The target was the acetolactate synthase small subunit from unclassified Armatimonadota, possibly a single domain of it.

Target sequence: MSTRLHTITALVHNESGTLNRLSSLFRRRMFSLASMNAGDCEQDGLSRVTMVVQGDDHDLRQCVRQLDKCIDVIEVQDLNSNQSVQRELAFIQVQADVESRRAILDIAQVMHCEVVHLEPNSITLQVTAEPSRIDQVVALLNPIGITQIVRSGLVAIRVSN

Starting minibinder: SEEARKRRLEFVKNLAADLQEVLEEQGEDLKPVVQEFIEDEESGYYQVGFRVVPAEEAPKYIN

Here is the predicted structure of the unmutated complex.
Amino acid sequence: MSTRLHTITALVHNESGTLNRLSSLFRRRMFSLASMNAGDCEQDGLSRVTMVVQGDDHDLRQCVRQLDKCIDVIEVQDLNSNQSVQRELAFIQVQADVESRRAILDIAQVMHCEVVHLEPNSITLQVTAEPSRIDQVVALLNPIGITQIVRSGLVAIRVSN
Amino acid sequence: SEEARKRRLEFVKNLAADLQEVLEEQGEDLKPVVQEFIEDEESGYYQVGFRVVPAEEAPKYIN
């Protein structure tokens, strides 16, 4: 059975009971969590949780069903089954010297990253893109010497229809 | 609110710790790294999460 990445969003109450139920769902061996973010949303007292999970379709359907049955979970969406826009903001700090500076700037130009800070030995890039594009930028910069990465986490919204 | 932010941070840290335990039990060379992000300092928008990365890459995500 092939596994794939799924993006799920949930609108949840900011309460420990809800958090405990979410935690128990992700302890299964067949169902692994690649990332999870919790942030503000349009309603006070609620959080929007965005999860990227790896699993087969059966395990994912069970997860969504379990979440949907939780009284603390108001809304669950599997964004991979619907049209969506997904973006993430990253800052990537790269070790730079005379020899590597050109390579960093060439990568930034090709990958549409903004140079947001320059120092004699360091360049800081900003990229706002889908997570896979950010992963590609990270992979290109790793051989040069990434010193720090800060990623906001996925922001995703369903679009019609 | 500050209380909502604290609950989110606690949730993310606790879940990351639980996941770390599972990954170690399974012999995986993976680590969840927790990151906080304030998108707009004036508005105070706050997001916190974790990302599972190869263990050798984790220092790049940690101060």

All structures and binding effects described here were computed, and none was measured.

## Candidate 1

Incorporating Tyr61Ala was predicted to reduce affinity sharply. Tyr61, in the binder's second helix, had rested against target Ile149. With alanine, the binder could not be placed reliably, suggesting that the large ring helped anchor it. The starting sequence remained the working design.

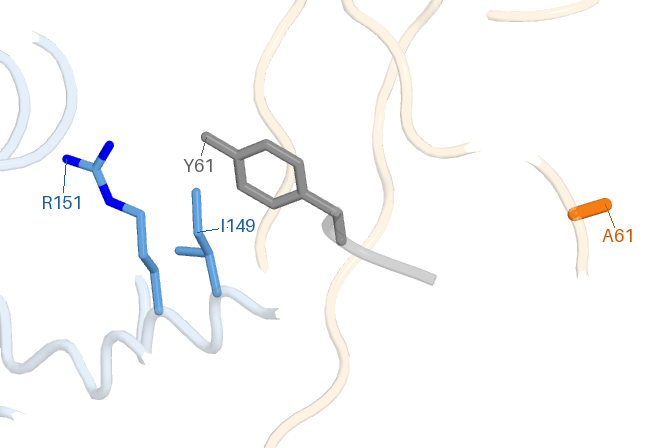
Tyr61Ala, overlaid on the earlier pose near target Ile149 and Arg151, with the old side chain gray, the new one orange and target residues blue. Only one of the repeated predictions is pictured each time, with dashes for its possible hydrogen bonds; the description keeps to bonds found in a majority of the models.

## Candidate 2

When Val22Leu was modeled, the complex was stabilized. Val22, in the binder's first helix, had made no consistent contact, whereas leucine reached Met30 in a target loop. The extra carbon probably let these hydrophobic side chains meet. Binder Gln47 also gained a hydrogen bond to the backbone of target Ser152. This became the working design.

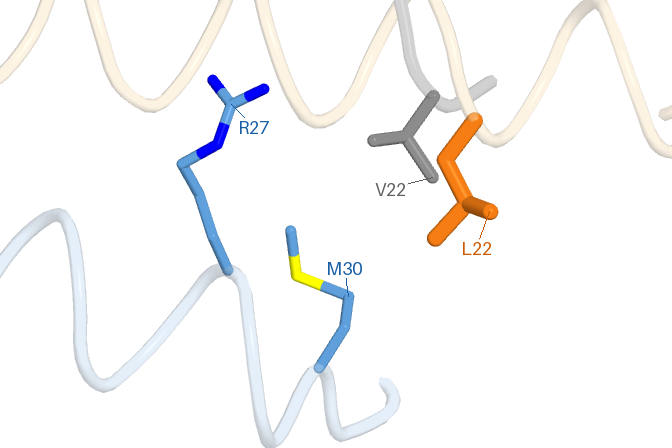
Val22Leu beside target Arg27 and Met30.

## Candidate 3

Next to the working design, the Leu19Gln variant was predicted to bind about equally well. In the first helix, leucine had touched target Met30. Glutamine instead hydrogen-bonded to the backbone of target Phe31 and Leu33 and lay against Ser32 and Leu33. Polar bonds must repay the cost of shedding water, which may explain the even trade. The mutation was set aside.

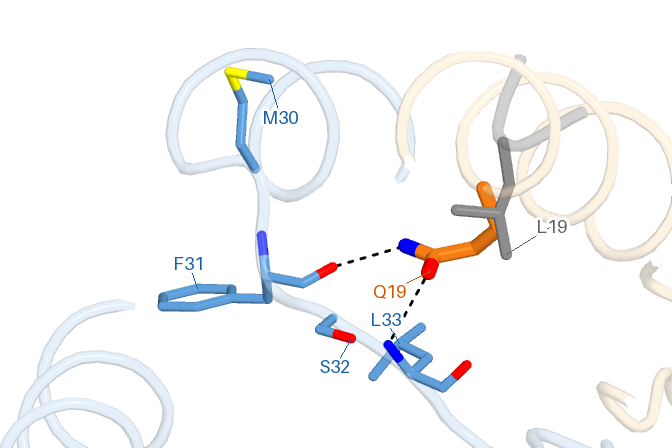
Leu19Gln with target Met30, Phe31, Ser32 and Leu33.

## Candidate 4

Together, Arg7Asn, Lys13Glu, Leu19Gln and Glu57Leu probably left the binder holding the target more tightly, as modeled. In the first helix, position 7 moved from target Glu15 to Ser16, Gln19 repeated its bonds to the loop backbone, and position 13 stayed off the interface. In the second helix, Glu57 had only grazed target Asn142, while leucine found a hydrophobic partner in Val138.

Binder Tyr45 and the Tyr46 backbone also engaged target Asp40, although binder Phe37 lost target Phe91 and binder Lys60 lost its bond to Asn142. No single mutation could be credited, and Leu19Gln alone had been neutral. All four entered the working design.

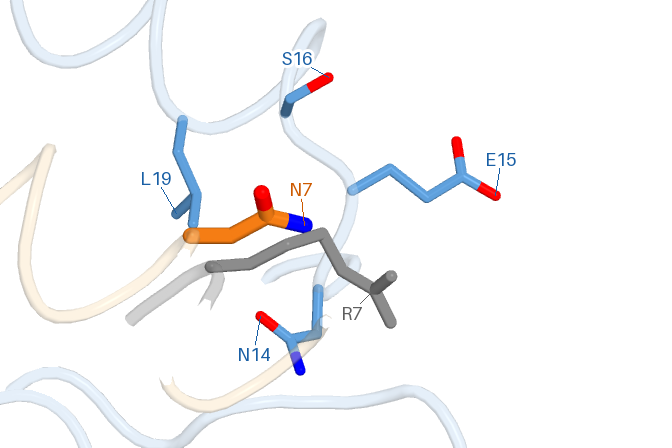
Arg7Asn near target Asn14, Glu15, Ser16 and Leu19.

## Candidate 5

Incorporating Phe11Tyr, Asp18Asn and Tyr45Phe lowered the predicted affinity. At position 11, tyrosine kept the contacts with target Leu19, Leu22, Ser23 and Met36 but lost Val49, perhaps because its hydroxyl suited that hydrophobic patch poorly. Neutral Asn18 still touched target Arg27 but could not form the salt bridge. In the second strand, Phe45 let go of target Asp40, as did the neighboring Tyr46 backbone. Any of these losses could have mattered, and the set was dropped.

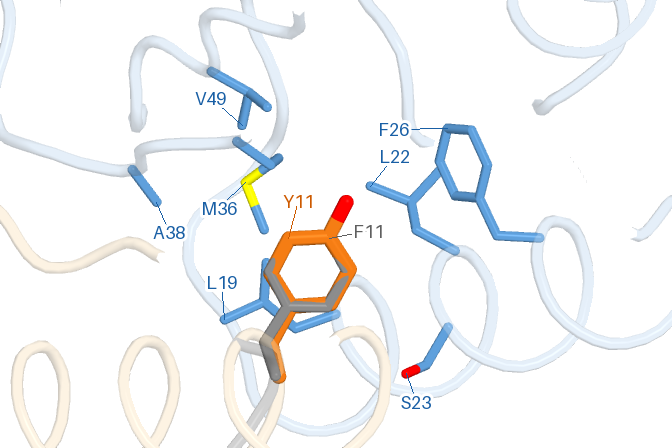
Phe11Tyr among target Leu19, Leu22, Ser23, Met36 and Val49.

## Candidate 6

When Asn14His, Phe50His, Arg51Val and Val52Ser were modeled, the complex was greatly destabilized. Binder Asn14 had only brushed target Ser23, but the other positions lay in the second strand, which paired with a target strand. Phe50 had covered target Leu33, Ser35 and Met36, Arg51 had formed a salt bridge with Glu88, and Val52 had met Ala34. No dependable binding arrangement emerged, plausibly because hydrophobic contact and charge pairing were removed together. None was kept.

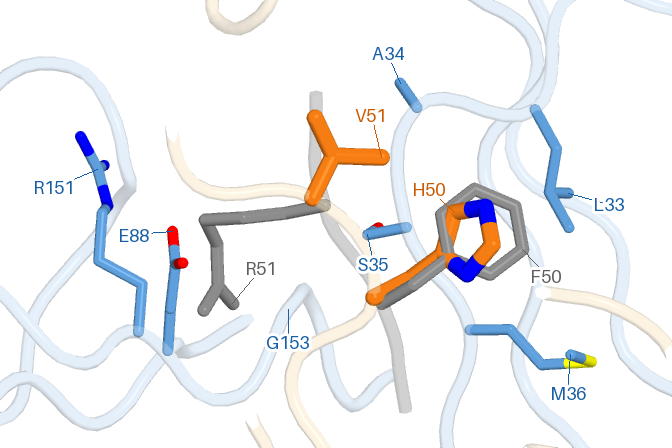
Phe50His and Arg51Val with target Leu33 through Met36, Glu88 and Arg151.

## Candidate 7

Against the working design, the variant with Phe37Tyr, Arg51Lys and Lys60Tyr bound worse in the prediction. In the first strand, Tyr37 kept target Ser152 but lost Leu89. Lys51 lost the salt bridge to target Glu88 yet stayed near the positive Arg151, so it may have retained repulsion without the compensating attraction. Tyr60 gave up a hydrogen bond to the backbone of target Ile146 and added contact with Thr147. The working design stood.

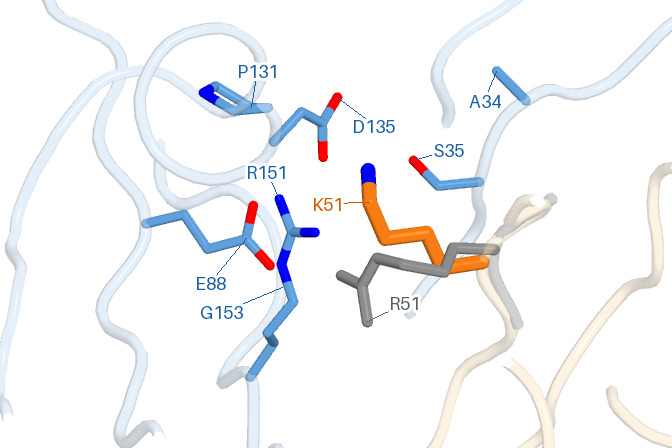
Arg51Lys near target Ser35, Glu88 and Arg151.

## Candidate 8

Val48Phe probably left the binder less tightly bound, according to the prediction. Either residue paired its backbone with target Ala38, and the ring added no contact. Along the same strand, binder Tyr46 lost its backbone bonds to target Asp40, and Gln47 lost its hydrogen bond to Asn37. The added bulk may have disturbed the strand's alignment. Valine was retained.

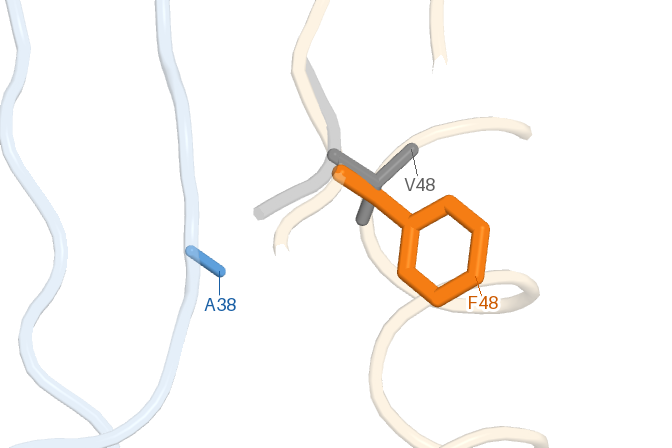
Val48Phe opposite target Ala38.

## Candidate 9

Incorporating Phe37Gly was expected to reduce affinity. The ring had lain against target Leu89 and Ser152, while glycine scarcely reached Ser152, and binder Gln47 lost its bond to target Asn37. Glycine offers no side chain to bury and tends to loosen strands, so either effect could have contributed. Phe37 stayed.

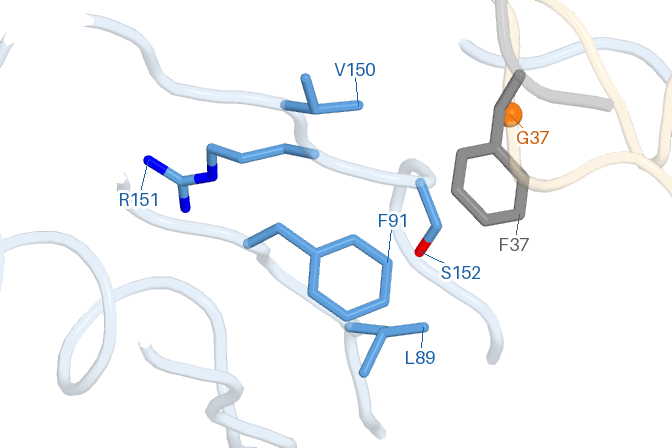
Phe37Gly near target Leu89, Phe91 and Ser152.

## Candidate 10

When Arg8Glu, Gln19Leu and Glu56Arg were modeled, the complex became less stable. Arg8, in the first helix, had formed a salt bridge with target Asp40. Glutamate hydrogen-bonded to target Asn14 and Ser47 but put a negative charge beside Asp40, a plausible penalty. Leu19 returned to target Met30 at the expense of the loop hydrogen bonds, and position 56 remained at the fringe, near Asn142. These mutations were discarded.

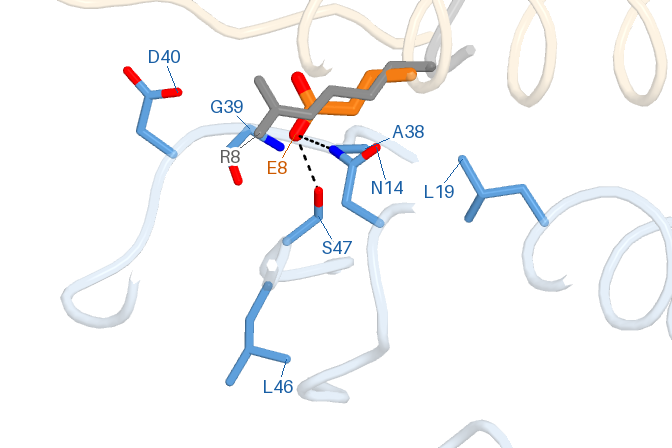
Arg8Glu with target Asn14, Ala38, Gly39, Asp40 and Ser47.

## Candidate 11

Next to the working design, the variant carrying Leu15Phe, Gln47Asn, Phe50Tyr and Arg51Asn was predicted to bind far worse. Phe15 spread beyond target Phe26 and Met36 onto Leu22, Ser23 and Leu33, and Tyr50 added a hydrogen bond to the Leu33 backbone. However, the shorter Asn47 lost its bonds to target Asn37 and Ser152, and Asn51 replaced the Glu88 salt bridge with a hydrogen bond. Crowding by larger side chains or a weaker hold along the strand might have outweighed the new contacts. Nothing was carried forward.

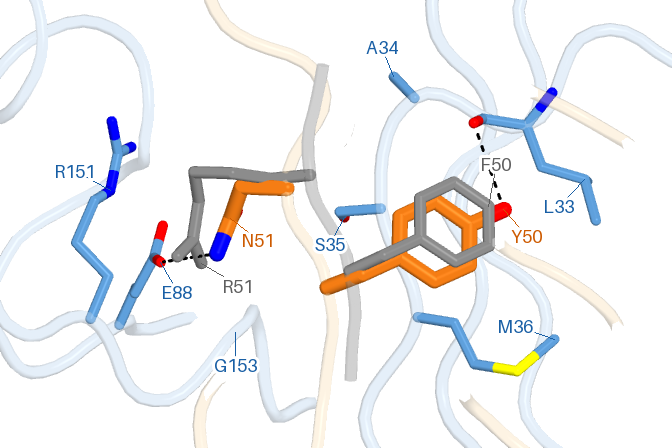
Phe50Tyr and Arg51Asn with target Leu33, Ser35, Met36, Glu88 and Arg151.

## Candidate 12

Tyr45Met probably left the modeled binding about as tight as before. Tyrosine had touched target Asp40, methionine found no lasting partner, and binder Gln47 slipped off target Gly39. These contacts apparently contributed little. The working design kept tyrosine.

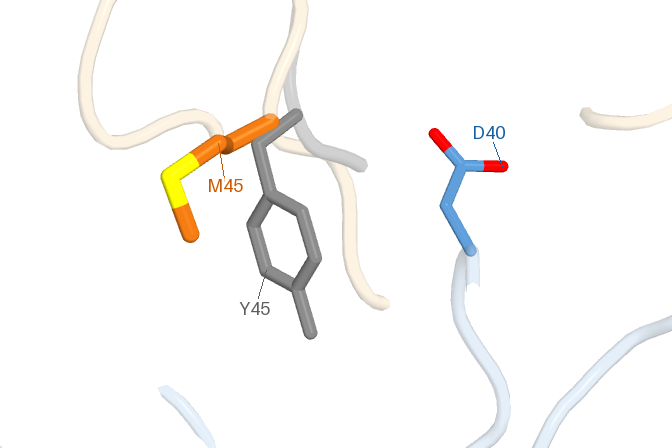
Tyr45Met beside target Asp40.

## Candidate 13

Incorporating Ala4Ile, Arg8Leu and Lys60Leu raised the predicted affinity. Ile4 settled against target Asn14, which alanine had hardly reached, and binder Asn7 gained a hydrogen bond to that residue's backbone. Leu8 gave up the salt bridge to target Asp40 but stayed against Ala38 and Ser47. Leu60 lost the hydrogen bond to target Ile146, yet lay along Ile146, Thr147 and Ile149 and kept its backbone pairing with Ile149.

Binder Gln47 shed several contacts. Burying nonpolar side chains in place of flexible, charged ones may have more than compensated, though the mutations were not tested separately. All three joined the working design.

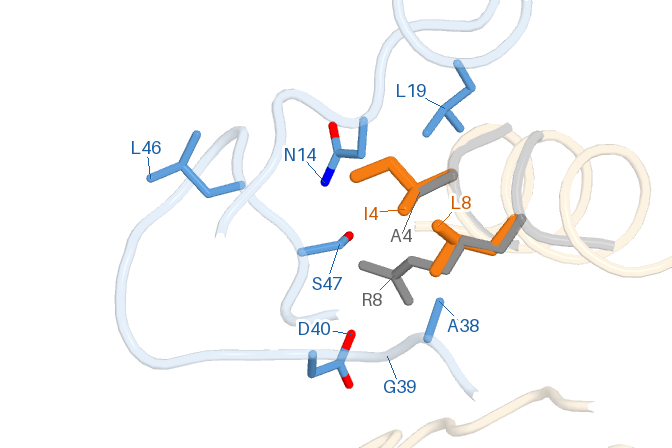
Arg8Leu and Ala4Ile near target Asn14, Ala38, Asp40 and Ser47.

## Candidate 14

When Ile62Pro was modeled, the complex was essentially unaffected. Isoleucine, in the binder's C-terminal tail, had no regular partner, while proline touched target Gln148. A contact so near the chain's end may have added little. It was not adopted.

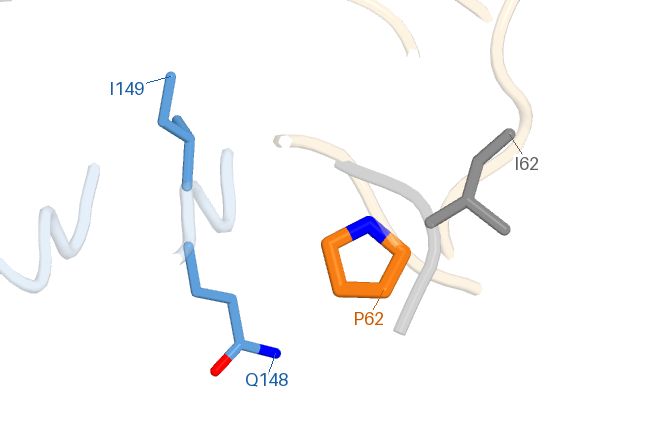
Ile62Pro next to target Gln148 and Ile149.

## Candidate 15

Compared with the working design, the variant with Asn7Gln, Leu8Ala and Phe11Met was computed to bind worse. Gln7 shifted its hydrogen bond from the backbone of target Asn14 to that of Gly17. Ala8 no longer reached target Ala38 or Ser47, and Met11 kept Leu19 and Ser23 but lost Leu22 and Met36. The first helix probably filled this surface less completely, despite new contacts from binder Tyr46. The set was dropped.

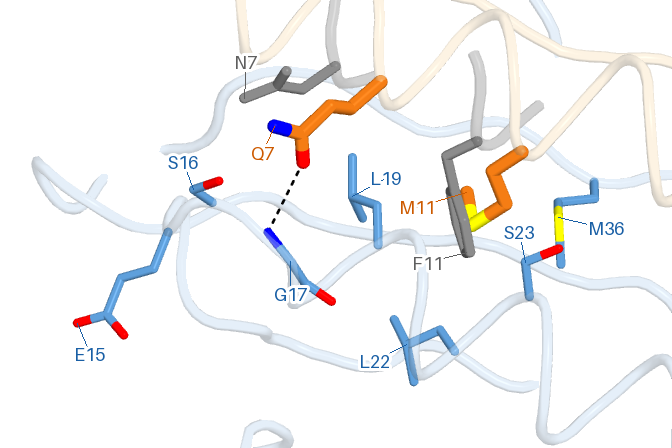
Phe11Met and Asn7Gln near target Ser16, Gly17, Leu19, Leu22, Ser23 and Met36.

## Candidate 16

Val12Phe, Leu15Tyr, Gln19Trp and Tyr46Arg probably left the binder much less tightly bound, as modeled. Phe12 extended from target Met36 to Asn37 and Ala38, while Tyr15 traded Met36 for Leu33. Trp19 touched target Leu33 without glutamine's hydrogen bonds, and Arg46 lost the backbone bonds to Asp40. Binder Asn7 also came away from target Asn14 and Ser16, suggesting that the added rings displaced the first helix. The working design was unchanged.

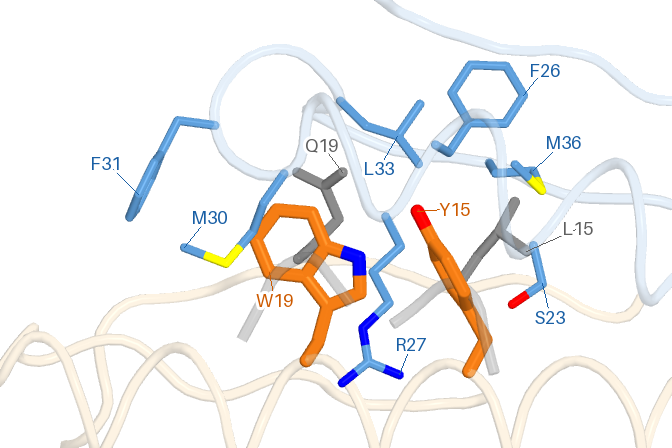
Leu15Tyr and Gln19Trp among target Ser23, Phe26, Phe31, Leu33 and Met36.

## Candidate 17

Incorporating Glu21Val, Gln35Glu, Phe37Gln and Leu60Met was predicted to weaken binding. Val21 lost a salt bridge to target Arg27. Gln35 had hydrogen-bonded to the backbone of target Ile149 and Arg151, and glutamate, which cannot donate such bonds, only skimmed Arg151. Gln37 gained a bond to that backbone but left target Leu89. Met60 preserved leucine's contacts, making the other mutations likelier causes. None was retained.

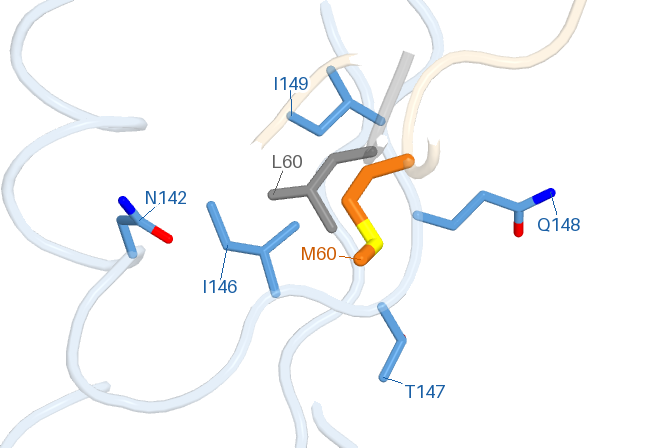
Leu60Met along target Ile146, Thr147, Gln148 and Ile149.

## Candidate 18

When Leu22Ile, Tyr45Arg, Phe50Met and Arg51Ala were modeled, the complex was strongly destabilized. Ile22 kept target Met30 but lost Ser32, and position 45 remained marginal. Met50 held its backbone bond to target Met36 but no longer nestled against that residue, while Ala51 lost Glu88 and Arg151. Backbone pairing was apparently insufficient without the surrounding side-chain contacts. The set was discarded.

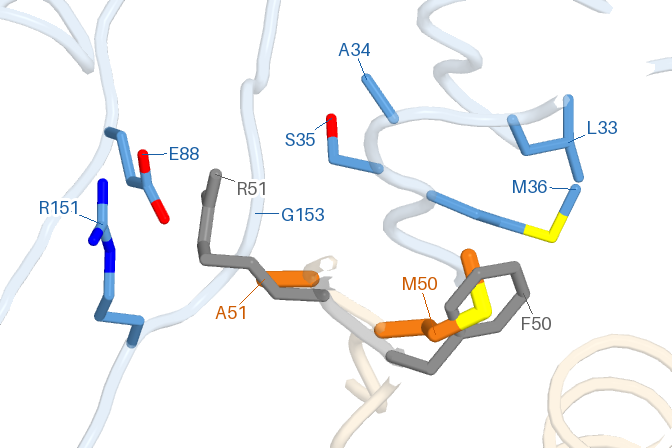
Phe50Met and Arg51Ala with target Leu33, Ser35, Met36, Glu88 and Arg151.

## Candidate 19

Next to the working design, the Phe11Ile variant was predicted to bind worse. Isoleucine touched Leu19, Asn20 and Ser23 on the target helix but missed Leu22 and Met36. Binder Asn7 also lost target Asn14 and Ser16, and binder Leu8 moved from target Ala38 to Leu19. The shorter, branched side chain seemed unable to span the target's helix and strand as the ring had. Phe11 stayed.

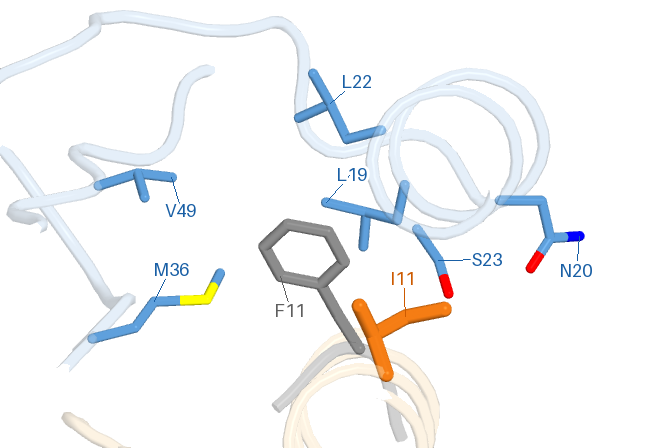
Phe11Ile among target Leu19, Asn20, Leu22, Ser23 and Met36.

## Final design

Candidate 13 was the best overall, with a confidently modeled interface and far better predicted binding than the start. It carried Ala4Ile, Arg7Asn, Arg8Leu, Lys13Glu, Leu19Gln, Val22Leu, Glu57Leu and Lys60Leu.

Final sequence: SEEIRKNLLEFVENLAADQQELLEEQGEDLKPVVQEFIEDEESGYYQVGFRVVPAELAPLYIN

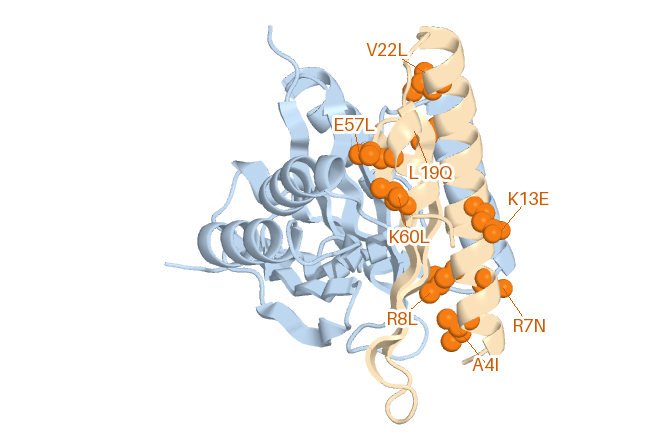
The final complex, with the target pale blue, the binder pale orange and side chains that differ from the start as orange spheres.

## What the predictions favored

The predictions favored a binder strand whose residues 46, 48, 50 and 52 paired with the backbone of target Asp40, Ala38, Met36 and Ala34. Single mutations supported phenylalanine at 11 against target Leu22 and Met36, leucine at 22 against Met30, phenylalanine at 37 against Leu89, compact valine at 48, and tyrosine at 61 against Ile149.

Evidence from combined mutations was less certain. It favored binder Phe50 over target Leu33 and Met36, Arg51 opposite Glu88, acidic residues at 18 and 21 facing Arg27, a hydrogen-bond donor at 35, and aliphatic side chains at 4, 8, 15 and 60. Positions 45 and 62 tolerated change, as did 19 between leucine and glutamine.

The predictions argued against shrinking the aromatic anchors, adding bulk at 48 and, more tentatively, crowding the first helix with extra rings or placing a negative charge beside target Asp40.